# Fitting a nanobody to a YlxR domain-containing protein

The site on this actinomycete YlxR domain-containing protein posed a problem of mixed chemistry. Its strands and loops placed nonpolar side chains, which favor burial, beside charged groups and backbone amides, which are costly to bury without a partner.

Target sequence: MARRALPERTCVGCRKRAPASELLRIVAFGDGAGHFSLRPDAARRLPGRGANMHPDPACFAQAVRRRAFGRALRIAGIIDHGVLAEHVDAPTPTTGQPDRSRVASKVGRPT

Starting nanobody: QVQLVESGGGLVQAGASLRLSCAASGSTYIDISPYMGWYRQAPGKQRELVAAIDSDSGITNYADSVKGRFTISRDRAKNMVYLQMNSLKPEDTAVYYCNFRLPVGSPGGPSWGQGTQVTVSS

Predicted starting complex, target first:
């Protein structure tokens, strides 16, 4: 199949720009009750808002630590990272805690 | 908008079985949503998740009160979800709703249907 360069996007983990072809698109699925699951969209075919990330454990860990998924996807609630963590071969972070993105203005930077 | 129609409820005796059905339509993204759940709401109580299925991973999840008695299944080709309810108890009396998870920001995001009443007499 023909390959075509995609526009540049910013990795939500390391914050560097890269061609979209080098990044994994991530979409949140919600149930309307404040629970979300993050899912990889490798084919870039899912509708809705996406986040982009290098498909590696380091960028995943940075995105979780910085609570970047909630901000990039504009969601607030309980975020289940498990499917995405498995996809990028990373340890699953603690699930069941609310994503702190809407309060992250006080603690949202990396340190 | 996603249109959800629940059916199959009724009045039954304790120990009986019912099969609930959920028809989903109206959203172009229903066929790509891997996640579906059944919920119930008893009078004066909050809506609670009863059973869920992730068709991509095959993972199912059940409330402790229904494990071993209820089985969720999905027919993605027909856009149907089912809940087989065996060994029904009076505590299962509630209005039952189905819902999908959809990508956040999709047109026609999830909305609740009217539900189907299940009443289990002792």
């Amino acid at each position: 199949m023909a390959r075509r360069a995609l526009p540049e996007r910013t990795c939500v983990g390391c914050r560097k720009r890269a061609p979209a072809s080098e990044l994994l698109r991530i979409v949140a699925f919600g149930d309307g009750a404040g629970h979300f699951s993050l899912r990889p969209d490798a084919a870039r075919r899912l509708p809705g808002r996406g986040a982009n990330m290098h498909p590696d454990p380091a960028c995943f860990a940075q995105a979780v630590r910085r609570r970047a998924f909630g901000r990039a996807l504009r969601i607030a609630g309980i975020i289940d990272h498990g499917v995405l963590a498995e996809h990028v071969d990373a340890p699953t972070p603690t699930t069941g805690q609310p994503d702190r993105s809407r309060v992250a203005s006080k603690v949202g930077r990396p340190t | 908008q996603v249109q959800l129609v629940e059916s199959g409820g009724g009045l039954v005796q304790a120990g009986a079985s019912l099969r609930l059905s959920c028809a989903a339509s109206g959203s172009t993204y229903i066929d790509i949503s891997p996640y579906m759940g059944w919920y119930r709401q008893a009078p004066g109580k909050q809506r609670e998740l009863v059973a869920a299925i992730d068709s991509d991973s095959g993972i199912t999840n059940y409330a402790d009160s229904v494990k071993g008695r209820f089985t969720i299944s999905r027919d993605r080709a027909k856009n149907m979800v089912y809940l087989q309810m065996n060994s029904l108890k009076p505590e299962d009396t509630a209005v039952y709703y189905c819902n999908f998870r959809l990508p956040v920001g999709s047109p026609g995001g999830p909305s609740w249907g009217q539900g189907t009443q299940v009443t289990v007499s002792s």

All structures and effects described here came from computation rather than experiment. Each trial edited the running best, initially the starting nanobody. Residues were numbered sequentially along each chain, not by an antibody scheme.

## 1. N99Y

The binder's Asn99, in CDR3, only grazed target Asp31. Replacing it with tyrosine was predicted to be harmless but no help, and the edit was dropped. The variant could not be placed reliably on the target, leaving the fit of the larger ring uncertain.

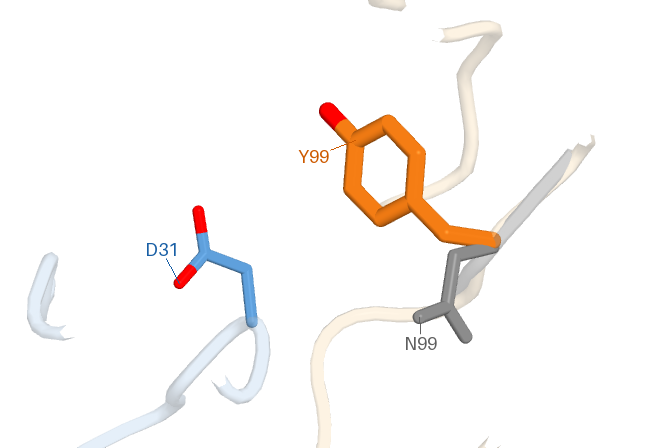
N99Y overlaid on the earlier pose near target Asp31, with the old side chain gray, the new one orange and the target blue. Here and below, any dashes link polar atoms that lie close in one sampled model; a bond that most other predictions lack is treated as absent in the text.

## 2. P34T

Pro34 in the binder's CDR1 rested against target Phe29 and Arg39. With threonine there, predicted affinity hardly changed, and proline stayed. Thr34 only brushed Arg39, and several contacts elsewhere disappeared, but binder Tyr39 met target His35, perhaps compensating.

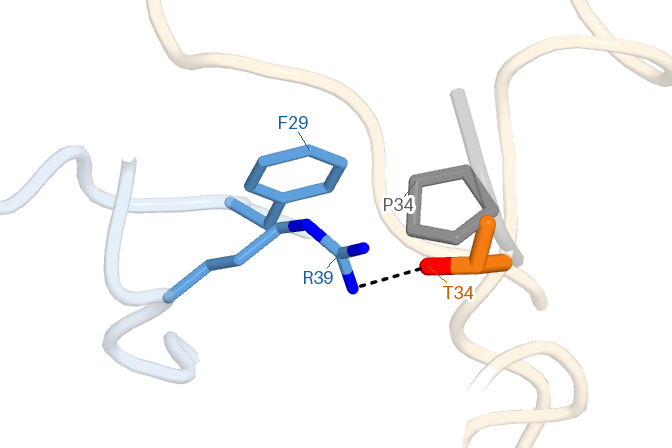
P34T beside target Phe29 and Arg39.

## 3. Y29M+D56T

This trial replaced binder Tyr29 (CDR1), which lay against target Pro47, and Asp56 (CDR2), which formed a salt bridge with target Arg39. The pair was computed to be neutral and was not kept. Met29 found no lasting partner and Thr56 scarcely reached Arg39, suggesting that neither original contact was essential here.

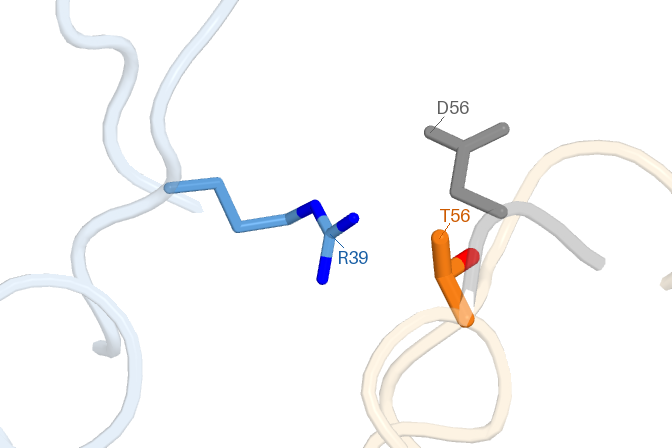
D56T beside target Arg39.

## 4. Y29S+F100G

Two binder rings were removed: Tyr29, which touched target Pro47, and Phe100 in CDR3, which had no consistent target contact. The modelled interface neither improved nor deteriorated, so the running best stood. Ser29 made no stable contact, while Gly100 skimmed target Gly30 and Asp31. Both rings appeared dispensable.

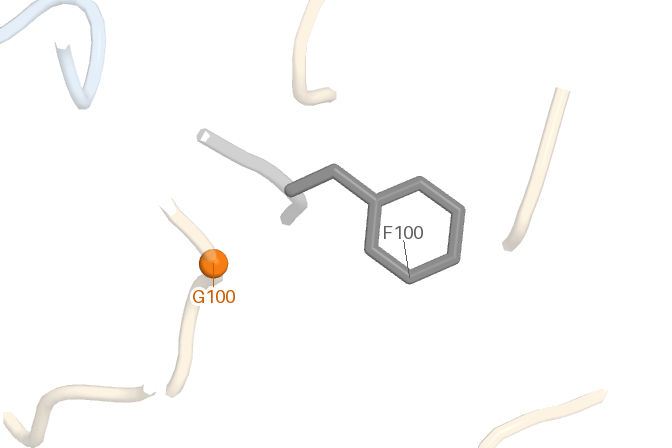
F100G, with no target residue near enough to draw.

## 5. P103G+P110L

In the binder's CDR3, Pro103 nestled against target Val27, Phe29 and Pro47, while Pro110 lightly touched target Gly30, Asp31 and Gly32. Changing both was predicted to be harmful, and the prolines were retained. No reliable pose emerged. Lost nonpolar contact or a looser loop could have been responsible, but the edits were not separated.

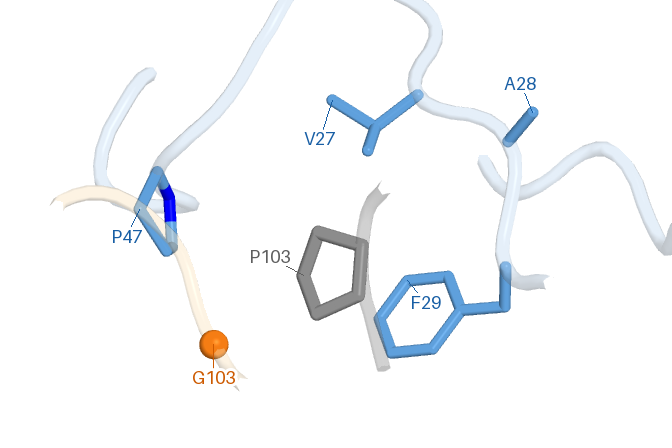
P103G overlaid on the earlier pose with target Val27, Ala28, Phe29 and Pro47.

## 6. Y29M

Methionine again replaced binder Tyr29, the neighbor of target Pro47, this time alone. Predicted affinity stayed about level, and the edit was set aside. Although the variant's placement was uncertain, the result agreed with the earlier signs that this ring contributed little.

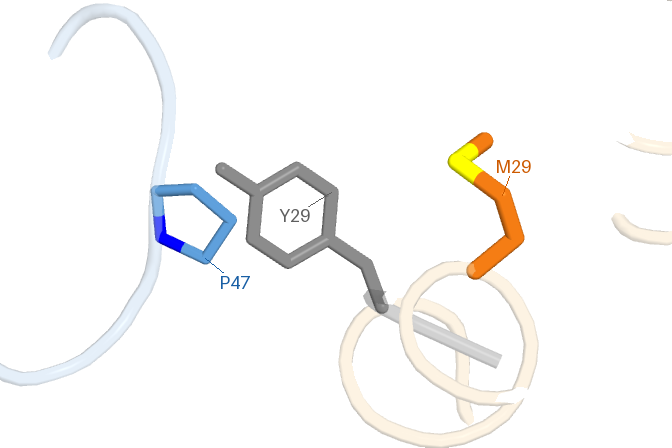
Y29M overlaid on the earlier pose near target Pro47.

## 7. I32M

The branched side chain of binder Ile32, in CDR1, contacted target Leu46 and Pro47. Exchanging it for methionine was predicted to be harmless, without displacing the running best. Met32 held no steady contact. New contacts from binder Tyr35 to target Arg39 and binder Asp54 to target Val83 may have offset the loss.

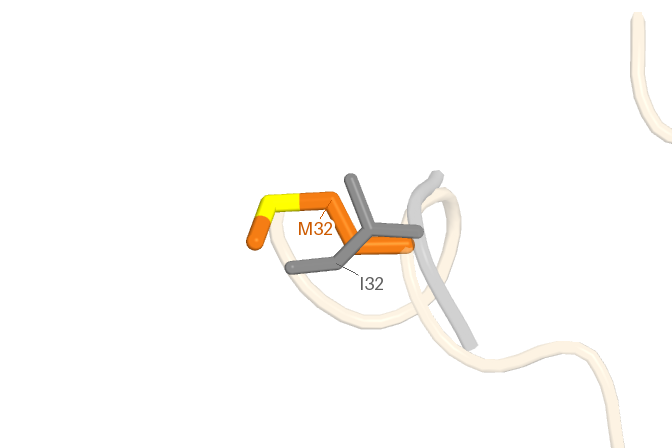
I32M, with the old binder overlaid on the new pose and no target residue near enough to draw.

## 8. D54E

Binder Asp54, in CDR2, formed a salt bridge with target Arg39, and glutamate extended its side chain by one carbon. Predicted affinity increased, making this the running best. Glu54 kept the bridge and reached target Val83, while binder Tyr35 hydrogen-bonded to Arg39. The longer reach may have suited this arrangement, despite losses that included the backbone hydrogen bond from binder Val104 to target Arg49.

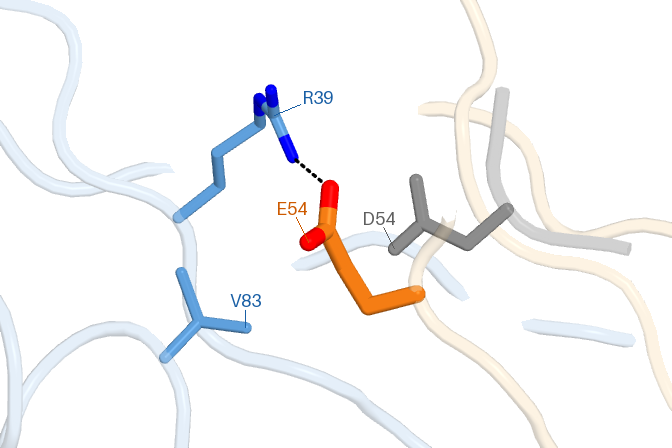
D54E beside target Arg39 and Val83.

## 9. L102H

Leu102 in the binder's CDR3 shared a backbone hydrogen bond with target Gly30. Histidine was computed to be neutral and was not adopted. The bond persisted, probably because it needed no particular side chain, and binder Val104 regained its bond to target Arg49.

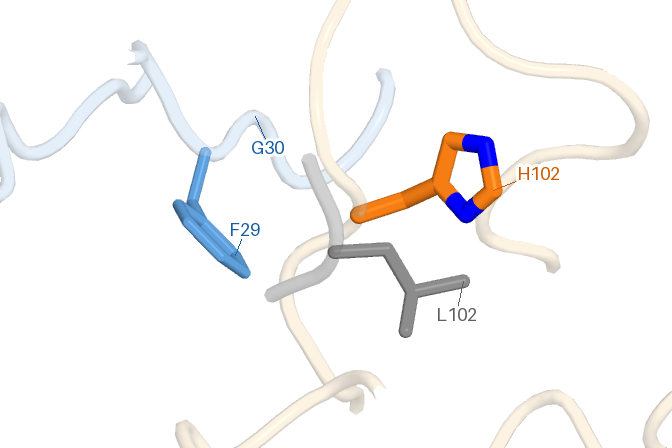
L102H beside target Phe29 and Gly30.

## 10. S106P

Proline replaced binder Ser106, a CDR3 residue with no persistent target contact. The edit was expected to reduce affinity and was discarded. No dependable pose was available to explain this, although proline restricts the backbone and removes its amide hydrogen, either of which might have disturbed the loop.

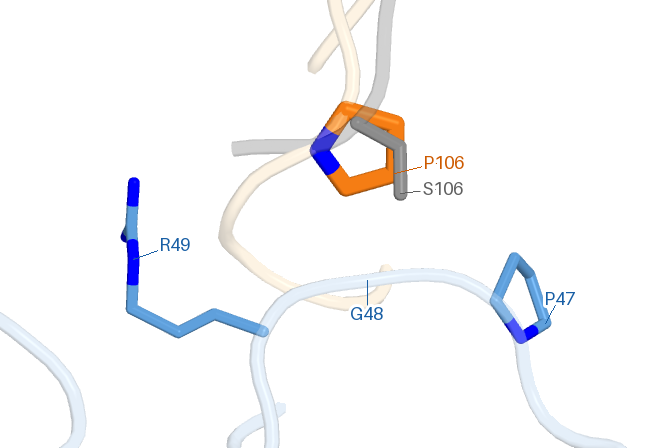
S106P near target Pro47, Gly48 and Arg49.

## 11. E54S+D56Q

These edits neutralized binder Glu54 and Asp56, which both formed salt bridges with target Arg39; Glu54 also touched target Val83. Predicted affinity barely moved, and both acids stayed. Ser54 lost contact, and Gln56 only grazed Arg39 and Val83. The pose shifted, bringing binder Ser33 against target Phe29 and binder Tyr35 against target Gly30 and Asp31, which may have made up for the bridges.

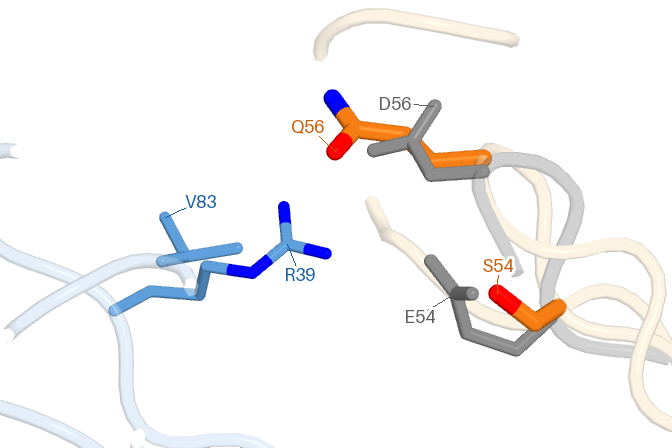
E54S+D56Q near target Arg39 and Val83, with the old binder overlaid on the new pose.

## 12. D56S

Here only binder Asp56, a salt-bridge partner of target Arg39, was replaced. Serine was computed to be unfavorable and was rejected. The variant had no trustworthy pose, and the lost charge alone was a poor explanation, since threonine and glutamine had been tolerated here alongside other edits.

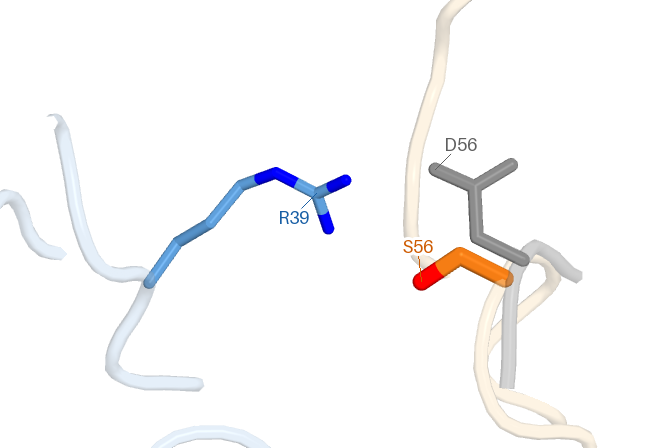
D56S overlaid on the earlier pose near target Arg39.

## 13. P34Q

Binder Pro34, resting on target Arg39 in the running best, became glutamine. The modelled interface deteriorated, so proline remained. The new contacts could not be established. Since threonine had been tolerated in the starting design, the position may have suited compact side chains better than a long, polar one.

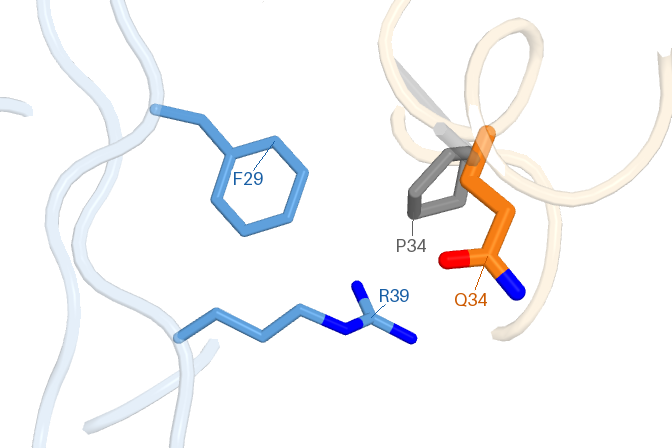
P34Q overlaid on the earlier pose near target Phe29 and Arg39.

## 14. E54T+N61T

Threonine replaced two binder CDR2 residues: Glu54, which contacted target Arg39 and Val83, and Asn61, which hydrogen-bonded to target Asp80. The pair was predicted to be harmless but was not carried forward. Neither threonine engaged the target steadily. In a shifted pose, CDR3 gained contacts with target Val27, Pro47 and Arg49, again suggesting that the Glu54 bridge could be traded for other interactions.

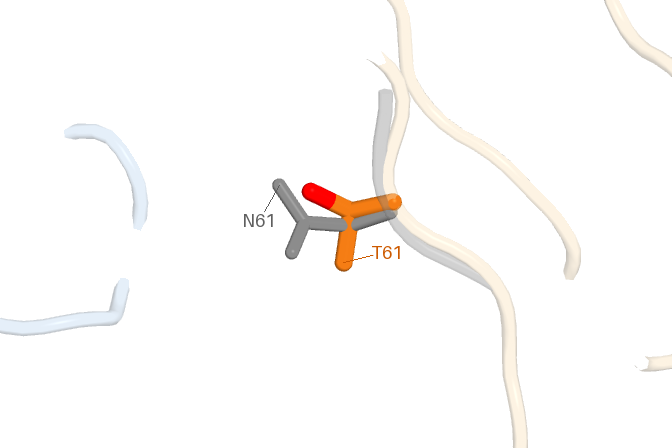
N61T, with the old binder overlaid on the new pose and no target residue near enough to draw.

## 15. P34N+P103L

This trial changed binder Pro34, which touched target Arg39, and binder Pro103, which touched target Phe29 and Pro47. Predicted affinity decreased sharply, and the variant was discarded. It could not be positioned with confidence. Losing two rigid, nonpolar rings plausibly spoiled the fit, though each edit's share was unknown.

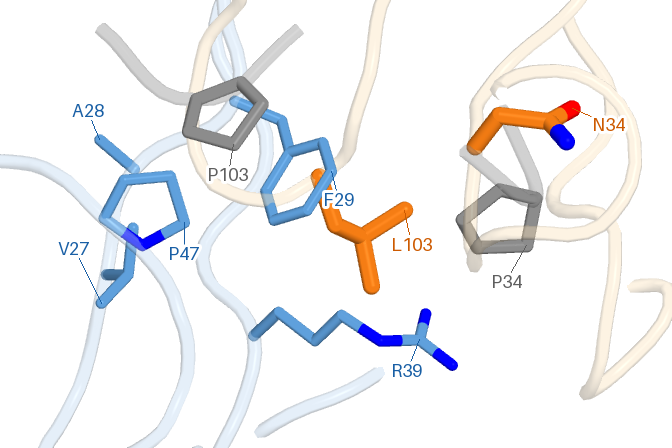
P34N+P103L overlaid on the earlier pose with target Val27, Ala28, Phe29, Arg39 and Pro47.

## 16. R101A

Arg101 in the binder's CDR3 lay along target Phe29, Gly30 and Asp31 and hydrogen-bonded to target Ser37. Trimming it to alanine was expected to enhance affinity greatly, and the edit joined D54E in the running best.

Ala101 touched only Phe29. The binder shifted, setting its Tyr29 against target Leu46 and Pro47 and its Ile32 against Phe29, while its Tyr35 left target Phe29 and Arg39. The arginine's bulk, or the cost of partly burying its charge, had probably outweighed its contacts.

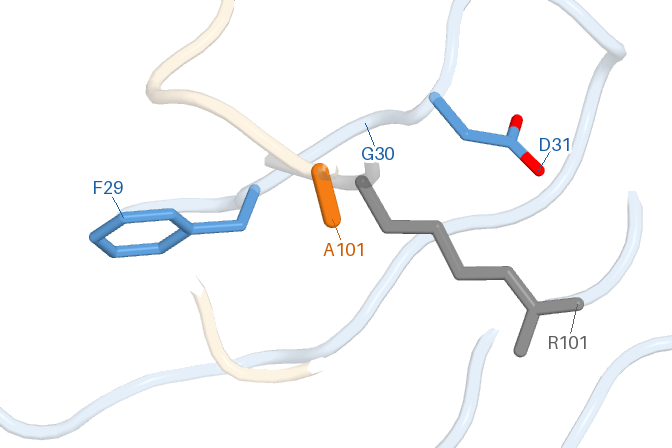
R101A near target Phe29, Gly30 and Asp31, with the old binder overlaid on the new pose.

## 17. Y35W+L102Q

Binder Tyr35, in CDR1, touched target Asp31 and Ser37 and hydrogen-bonded to the backbone of target His35; binder Leu102 held its backbone bond to target Gly30. Replacing both was predicted to be helpful, and the pair entered the running best.

Trp35 lay against Asp31 and His35, and Gln102 preserved the Gly30 bond. Binder Val104 recovered its bond to target Arg49 and its contact with target Ile75, although a few contacts elsewhere lapsed. The broader indole ring may have covered this surface better, but neither edit could be credited alone.

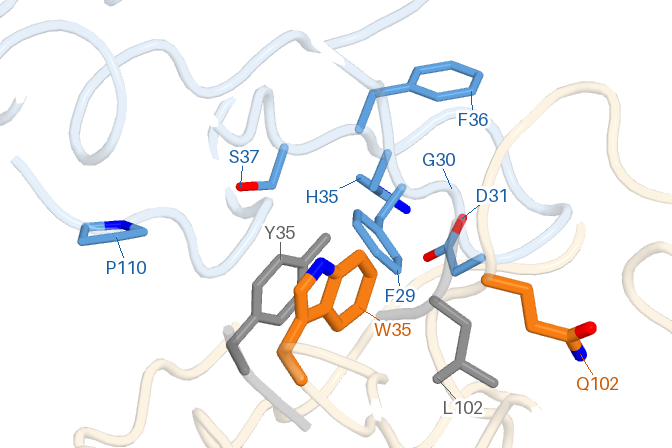
Y35W+L102Q among target residues including Phe29, Gly30, Asp31, His35 and Ser37.

## 18. P34D+Q102M

Aspartate replaced binder Pro34, then against target Phe29 and Arg39, and methionine replaced binder Gln102, whose backbone bonded to target Gly30. The combination was computed to be strongly unfavorable and was rejected. No credible pose was obtained. A charge beside nonpolar Phe29 may have been costly even with Arg39 nearby, though a contribution from methionine could not be excluded.

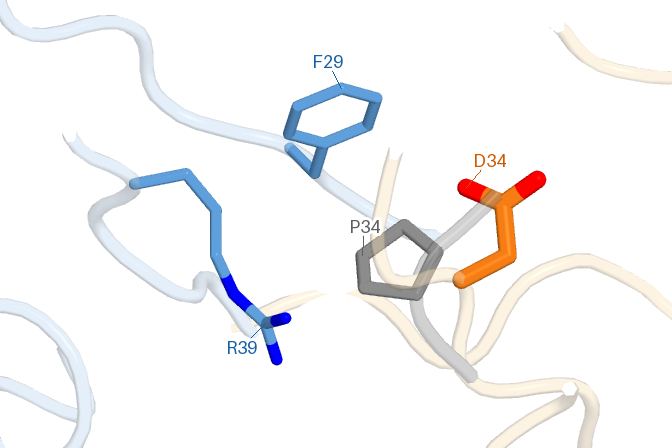
P34D overlaid on the earlier pose near target Phe29 and Arg39.

## The resulting design and what the target favored

The overall best carried Y35W+D54E+R101A+L102Q. Its predicted interface was confidently placed and much improved over the start.

Final sequence: QVQLVESGGGLVQAGASLRLSCAASGSTYIDISPWMGWYRQAPGKQRELVAAIESDSGITNYADSVKGRFTISRDRAKNMVYLQMNSLKPEDTAVYYCNFAQPVGSPGGPSWGQGTQVTVSS

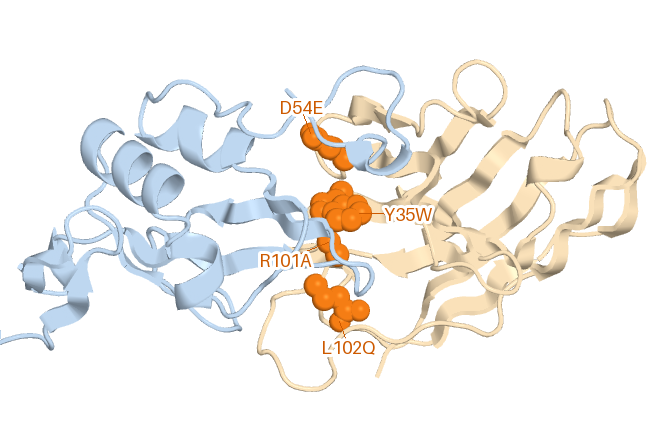
The whole final complex, with the target pale blue, the binder pale orange and the side chains changed from the start as orange spheres.

The predictions favored a binder that paired with the target's backbone and covered target Phe29 with compact, nonpolar side chains. In CDR3, the backbone at position 102 bonded to target Gly30 whether it bore leucine, histidine or glutamine. Binder Val104 bonded to the backbones of target Ala28 and Arg49 and rested on target Phe36 and Ile75. Binder Ile32, Pro34, Ala101 and Pro103 surrounded Phe29, with a small residue at 101 giving the clearest gain. Binder Trp35 and the framework aromatics Tyr39 and Trp112 covered the target from Asp31 to His35, although the framework residues and Val104 were never varied.

The predictions also favored keeping Glu54 and Asp56 in the binder, even though their salt bridges to target Arg39 appeared replaceable and were not among the final design's main contacts. They argued against arginine at binder position 101, glutamine at 34, serine at 56 and proline at 106. Less directly, through paired edits, they discouraged placing asparagine or aspartate at 34 or giving up Pro103.